The target is a HEPN domain-containing protein.

Target sequence: MSIDPTIILIKRAELIKSIAEQHKNNSLYFLDGAKTMLNSNTPLLAVLLGYFAMEHKANQLLALNGYKVESHICTQLGLSRLLKKKELARKISEVFQERQTIGYRMFLKQSEEEQRHAKKIIEENIIPFIQEIDALIKLETMKL

Starting binder: DDRPRRQAREIVRYLRRQLPRLDPRFRELADRMLRELLAIIESPDFTPERFIRAVVASAQEINEAISRSARQ

All structures and effects on binding described here are computed rather than measured, and they may be mistaken.

What does Ala59→Pro/Asn63→Tyr, in the binder's third helix, do for a starting design that has no reliable placement on the target?

Prediction: The modelled interaction gets weaker, and the placement remains uncertain. Proline may disrupt the helix, but no contacts are available to explain the result. The starting design remains the template, the best design so far, on which the next variant is built.

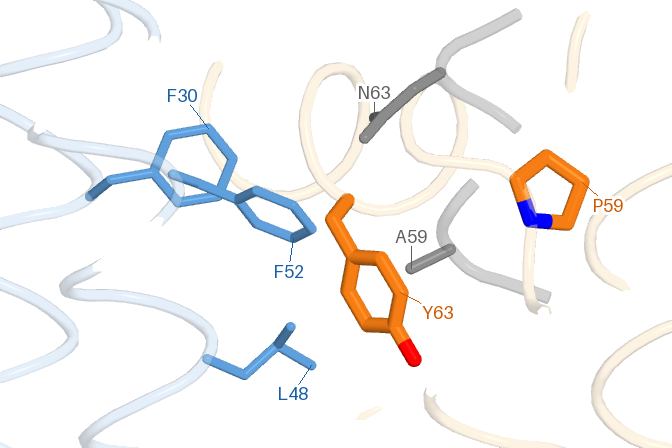
Asn63→Tyr/Ala59→Pro near target Phe30, Leu48 and Phe52, with the old binder laid onto the new pose, old side chains gray, new ones orange and target residues blue. Throughout, dashed lines are the polar contacts of just the one model drawn; the discussion ignores those that don't recur across predictions.

What about Leu19→Phe in the first helix, where the leucine has no defined partner?

Prediction: The predicted effect is positive, and this variant becomes the template. The binder now settles with its Phe19 against target Phe107, suggesting that a pair of aromatic rings helps anchor it.

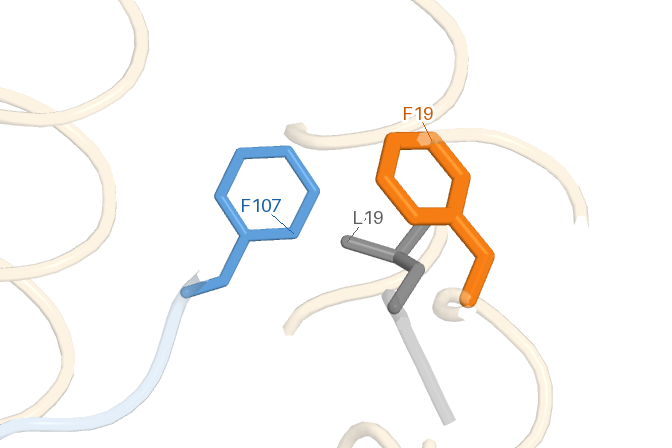
Leu19→Phe beside target Phe107.

Binder Arg3, in the first helix, forms a salt bridge with target Glu55 and lies against target Glu70, hydrogen-bonding to its backbone. What follows from Arg3→Gln?

Prediction: Predicted affinity rises, and Gln3 is kept. It rests on target His56, while binder Ile11 and Gln18 gain contacts with target Leu48 and Met106, respectively. The shorter side chain may let the whole helix seat better, outweighing the lost salt bridge.

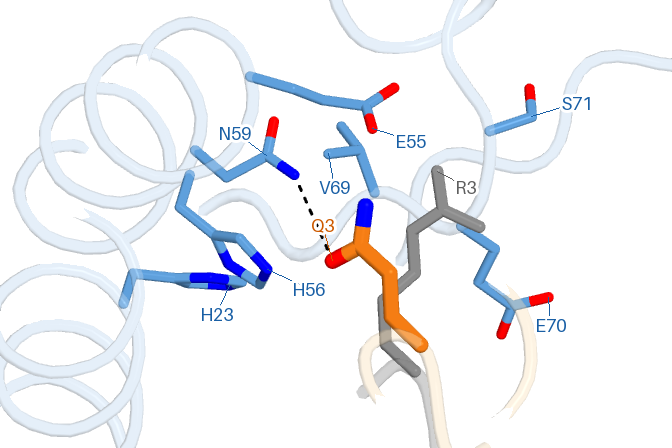
Arg3→Gln among target Glu55, His56, Asn59 and Glu70.

With binder Gln3 on target His56 and binder Phe19 on target Phe107, how does Gln3→Glu/Phe19→Val fare?

Prediction: This is a far poorer predicted binder, with no dependable placement. Glutamate may be repelled by target Glu55, and valine cannot supply a ring, but the two effects are not separated.

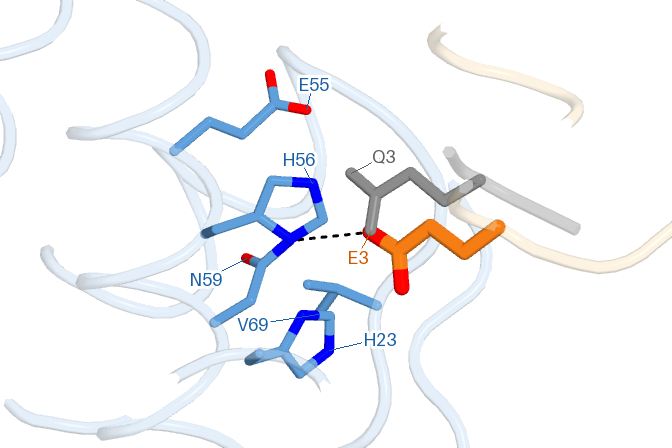
Gln3→Glu near target Glu55, His56 and Asn59.

And Phe19→Leu alone, which returns the residue touching target Phe107 to its original identity?

Prediction: Predicted affinity falls sharply, so the template keeps Phe19. Leucine finds no lasting partner, which suggests that this position needs the ring's reach or flat face as well as its hydrophobicity.

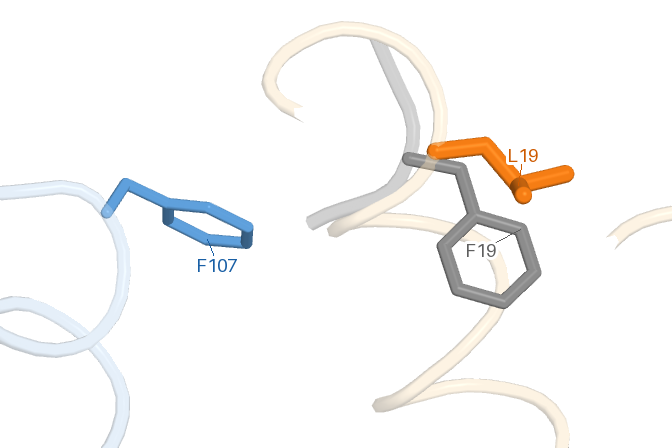
Phe19→Leu beside target Phe107.

In the first helix, binder Gln7 touches target Phe52 and His56 and hydrogen-bonds to target Glu55 and His56, while binder Ile11 lies on target Leu48 and Phe52. What happens with Gln7→His/Ile11→Tyr?

Prediction: The modelled interaction gets much weaker, and the binding geometry becomes uncertain. Histidine may fail to reproduce glutamine's hydrogen bonds, or tyrosine may crowd the hydrophobic patch.

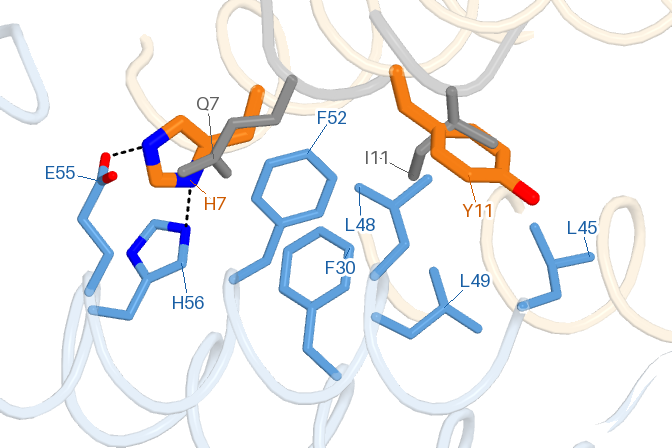
Gln7→His/Ile11→Tyr with target Leu48, Phe52, Glu55 and His56.

Binder Tyr14, in the first helix, contacts target Leu48 and Gly103, and binder Glu49, in the third, contacts target Tyr29. Which way does Tyr14→Phe/Glu49→Pro go?

Prediction: The variant is a better predicted binder, and both substitutions enter the template. Phe14 keeps the tyrosine's partners and adds target Leu45 and Ile102, while Pro49 stays on target Tyr29. Losing the hydroxyl plausibly suits this nonpolar patch, and proline often fits near the start of a helix, so either could contribute.

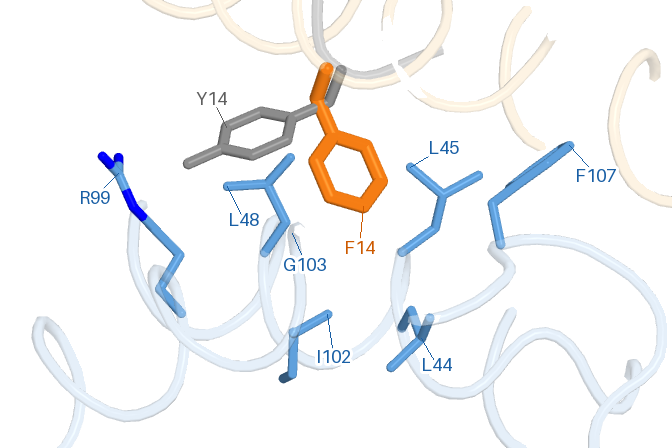
Tyr14→Phe among target Leu45, Leu48, Ile102 and Gly103.

What should we expect of Gln7→Val/Leu22→Ile/Ile66→Phe? Binder Gln7 hydrogen-bonds to target Glu55 and His56, binder loop residue Leu22 touches target Met106 and Leu108, and Ile66 in the binder's third helix also meets that leucine.

Prediction: The predicted effect is strongly negative, and the binder can no longer be placed reliably. Valine's side chain cannot hydrogen-bond, a plausible cause, although the other substitutions may share the blame.

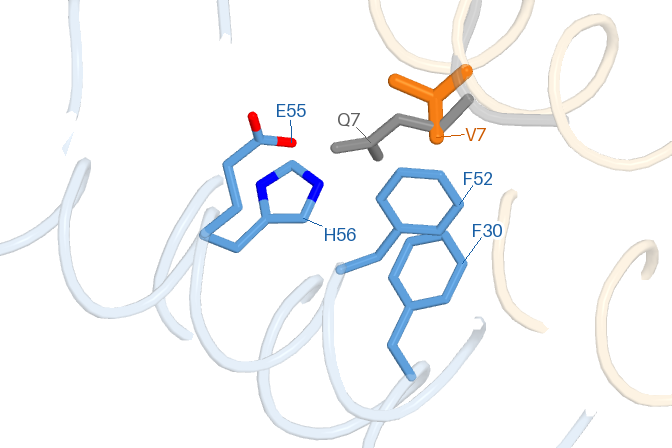
Gln7→Val near target Phe52, Glu55 and His56, with the variant laid onto the earlier design's pose.

Binder Val56, in the third helix, sits on target Thr36 and Met37, whereas nearby Ser58 and the first helix's Asp2 have no regular partners. What comes of Asp2→Arg/Val56→His/Ser58→Gly?

Prediction: The modelled interaction gets stronger, and all three are carried forward. Arg2 forms a salt bridge with target Glu70, binder His56 keeps valine's contacts and hydrogen-bonds to target Ser40, and Gly58 remains unengaged. Binder Gln60 lets go of that serine, while binder Pro4 reaches target His56 and binder Pro48 reaches target Tyr29 and Phe30. The new polar pairings may help, but neither is tested alone.

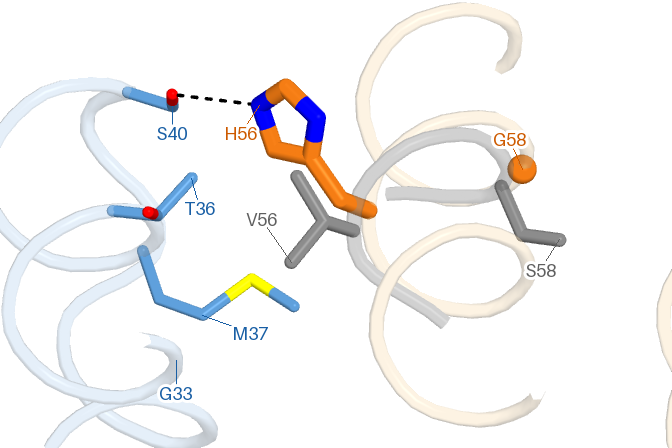
Val56→His/Ser58→Gly with target Gly33, Thr36, Met37 and Ser40.

Binder Gln7 retains its hydrogen bonds and now also touches target Phe30, while binder Phe19 leans on target Leu108. How does this template respond to Gln7→Val/Phe19→Val?

Prediction: Predicted affinity falls steeply, leaving no trustworthy arrangement. Short, branched valines probably replace neither the amide's bonds nor the ring's packing, and they are also less suited to a helix.

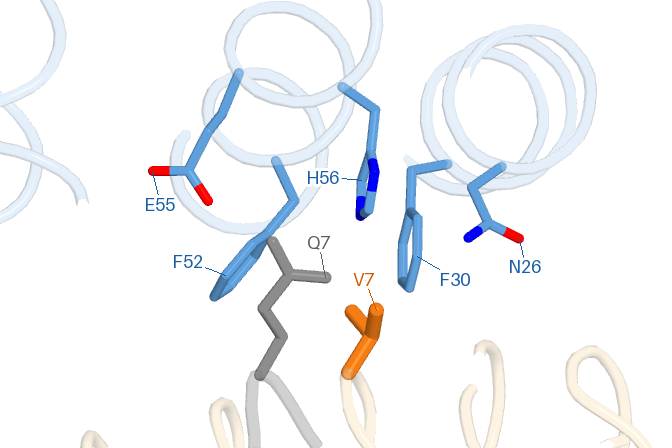
Gln7→Val with target Phe30, Phe52, Glu55 and His56.

What of Pro4→Thr/Asp45→Gly/Asn63→Gln? Binder Pro4 touches target His56, Asp45 sits unengaged in a binder loop, and binder Asn63 only grazes the target around Asn41 and Leu108.

Prediction: Predicted affinity is essentially unchanged, and the template stands. Thr4 meets target Asn26, Gln63 hydrogen-bonds to the backbone of target Asn41 and touches target Leu108, and binder Phe14 gains target Phe107. These added contacts bring no evident benefit.

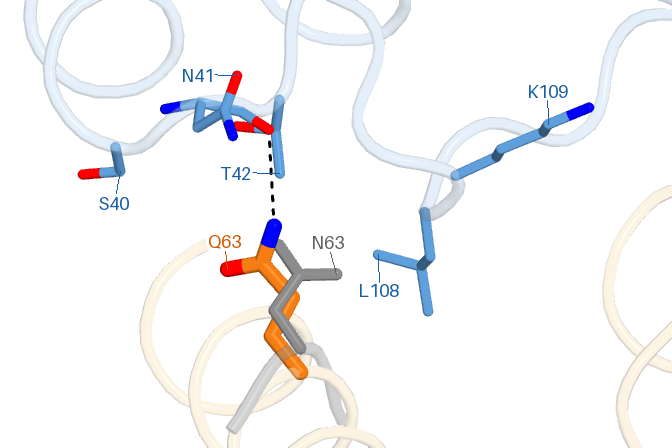
Asn63→Gln near target Ser40, Asn41, Thr42 and Leu108.

Binder Ser67, in the third helix, hydrogen-bonds to target Lys109. What does Ser67→Ala do?

Prediction: The predicted effect is about neutral, and serine stays. Alanine has no steady partner, and binder Ile62 loses touch with target Leu108. The hydrogen bond may be worth little because water can satisfy both groups.

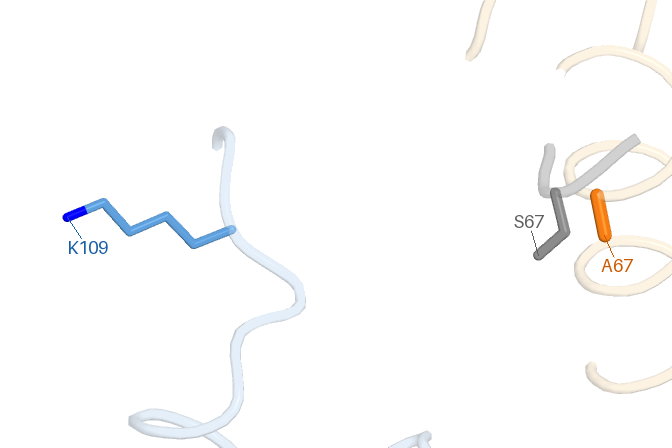
Ser67→Ala beside target Lys109.

Binder Gln3 now hydrogen-bonds to target Glu55 and Asn59 and, like neighbouring Pro4, touches target His56. Binder Pro49 rests on target Tyr29. Where does Gln3→Glu/Pro4→Lys/Pro49→Lys lead?

Prediction: It gives a much poorer predicted binder that docks differently. Glu3 is left without a stable contact, Lys4 hydrogen-bonds to the backbone of target Phe107 and Leu108, and Lys49 meets target Tyr104. Repulsion between binder Glu3 and target Glu55 would fit both variants carrying that substitution, though neither isolates it.

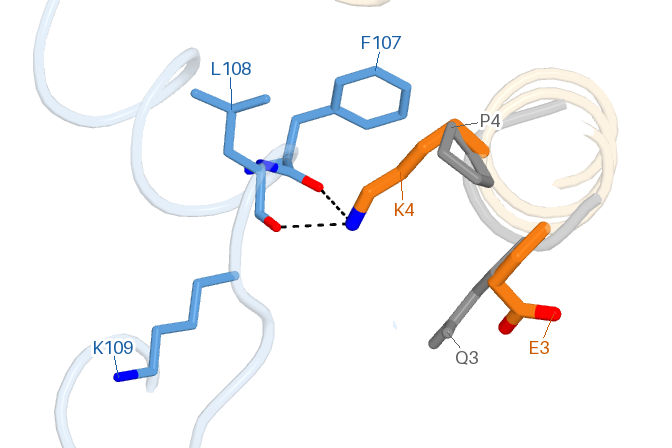
Gln3→Glu/Pro4→Lys near target Phe107, Leu108 and Lys109, with the old binder laid onto the new pose.

Binder Phe14 nestles among target Leu44, Leu45, Leu48, Ile102 and Gly103. How does Phe14→Met compare?

Prediction: The modelled interaction is about as strong as before, and Phe14 remains. Methionine touches only target Leu48 and Ile102, so a flexible hydrophobic side chain seems sufficient here.

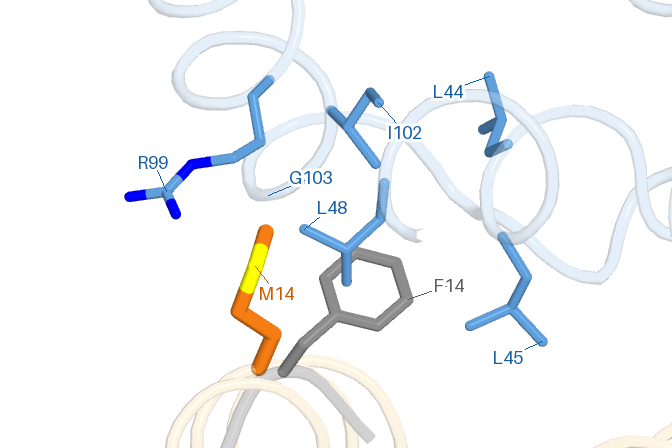
Phe14→Met among target Leu44, Leu45, Leu48 and Ile102.

Binder Ile11 lies on target Leu48 and Phe52, while binder Ala59 and Asn63 merely brush the target around Thr42 and Leu108. What is the effect of Ile11→Val/Ala59→Val/Asn63→Lys?

Prediction: Predicted affinity rises, and all three join the template. Val11 makes only glancing contact, Val59 reaches target Phe107, and Lys63 lies along target Leu108, hydrogen-bonding to target Thr42 and the backbone of Ser40 and Asn41. Binder Phe14 and Ile52 gain target Phe107 and Gly33, respectively, as binder Val55 and Ile62 lose target Leu45 and Leu108. The larger side chains at 59 and 63 may close gaps to the target's loops, but the credit cannot be divided.

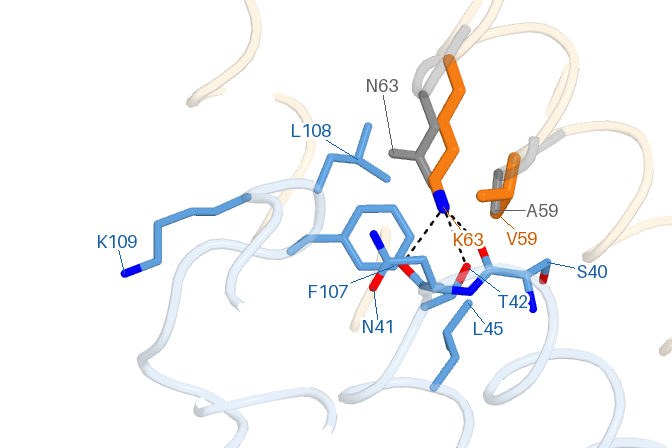
Asn63→Lys/Ala59→Val with target Ser40, Asn41, Thr42, Phe107 and Leu108.

Binder Pro4 still touches target His56. What does Pro4→Ser bring?

Prediction: Predicted affinity holds roughly level, and proline stays. Ser4 hydrogen-bonds to target Asn26, as does binder Asp1, which also touches target Gln22. These contacts may simply offset the lost packing.

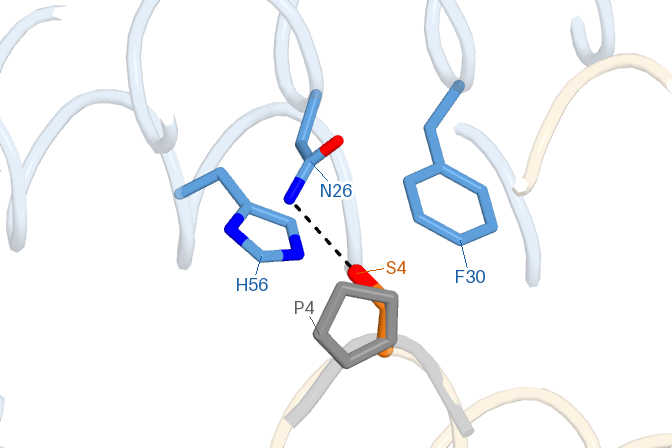
Pro4→Ser near target Asn26, Phe30 and His56.

The best design overall, a far better predicted binder than the start, carries Asp2→Arg/Arg3→Gln/Ile11→Val/Tyr14→Phe/Leu19→Phe/Glu49→Pro/Val56→His/Ser58→Gly/Ala59→Val/Asn63→Lys, and its interface is modelled with confidence.

Final binder: DRQPRRQAREVVRFLRRQFPRLDPRFRELADRMLRELLAIIESPDFTPPRFIRAVHAGVQEIKEAISRSARQ

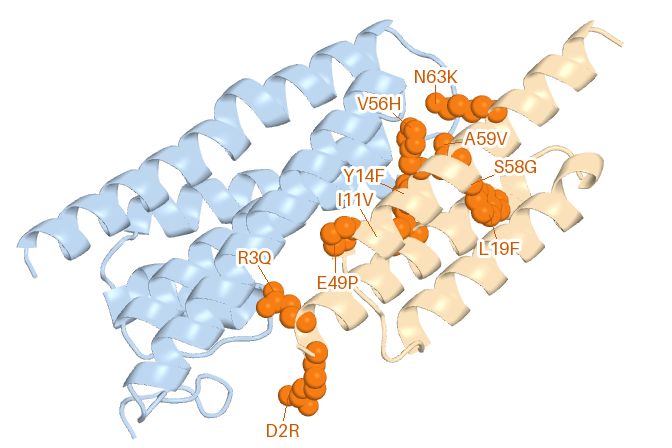
The whole final complex, with the target pale blue, the binder pale orange and side chains that differ from the start as orange spheres.

What, then, does this target want? The predictions favor a first helix with a polar end and a hydrophobic end. Binder Gln3 and Gln7 hydrogen-bond around target Glu55, flanked by salt bridges from binder Arg2 to target Glu70 and from binder Glu10 to target Arg99. Farther along, binder position 14 suits phenylalanine or methionine against the target's Leu48 patch, and position 19 favors an aromatic ring beside target Phe107. Binder Gln3 and Phe19 have the clearest support, since each was tested alone.

On the third helix, with evidence only from combined substitutions, the predictions favor Pro49 on target Tyr29, histidine at 56 on target Thr36 and Met37, Val59 on target Phe107, and Lys63 donating hydrogen bonds around target Asn41. Binder positions 4 and 67 tolerate the small replacements tried. The predictions argue against aliphatic residues at binder position 19 and, less certainly, against a negative charge at 3, replacing glutamine at 7, a bulky ring at 11 and proline at 59.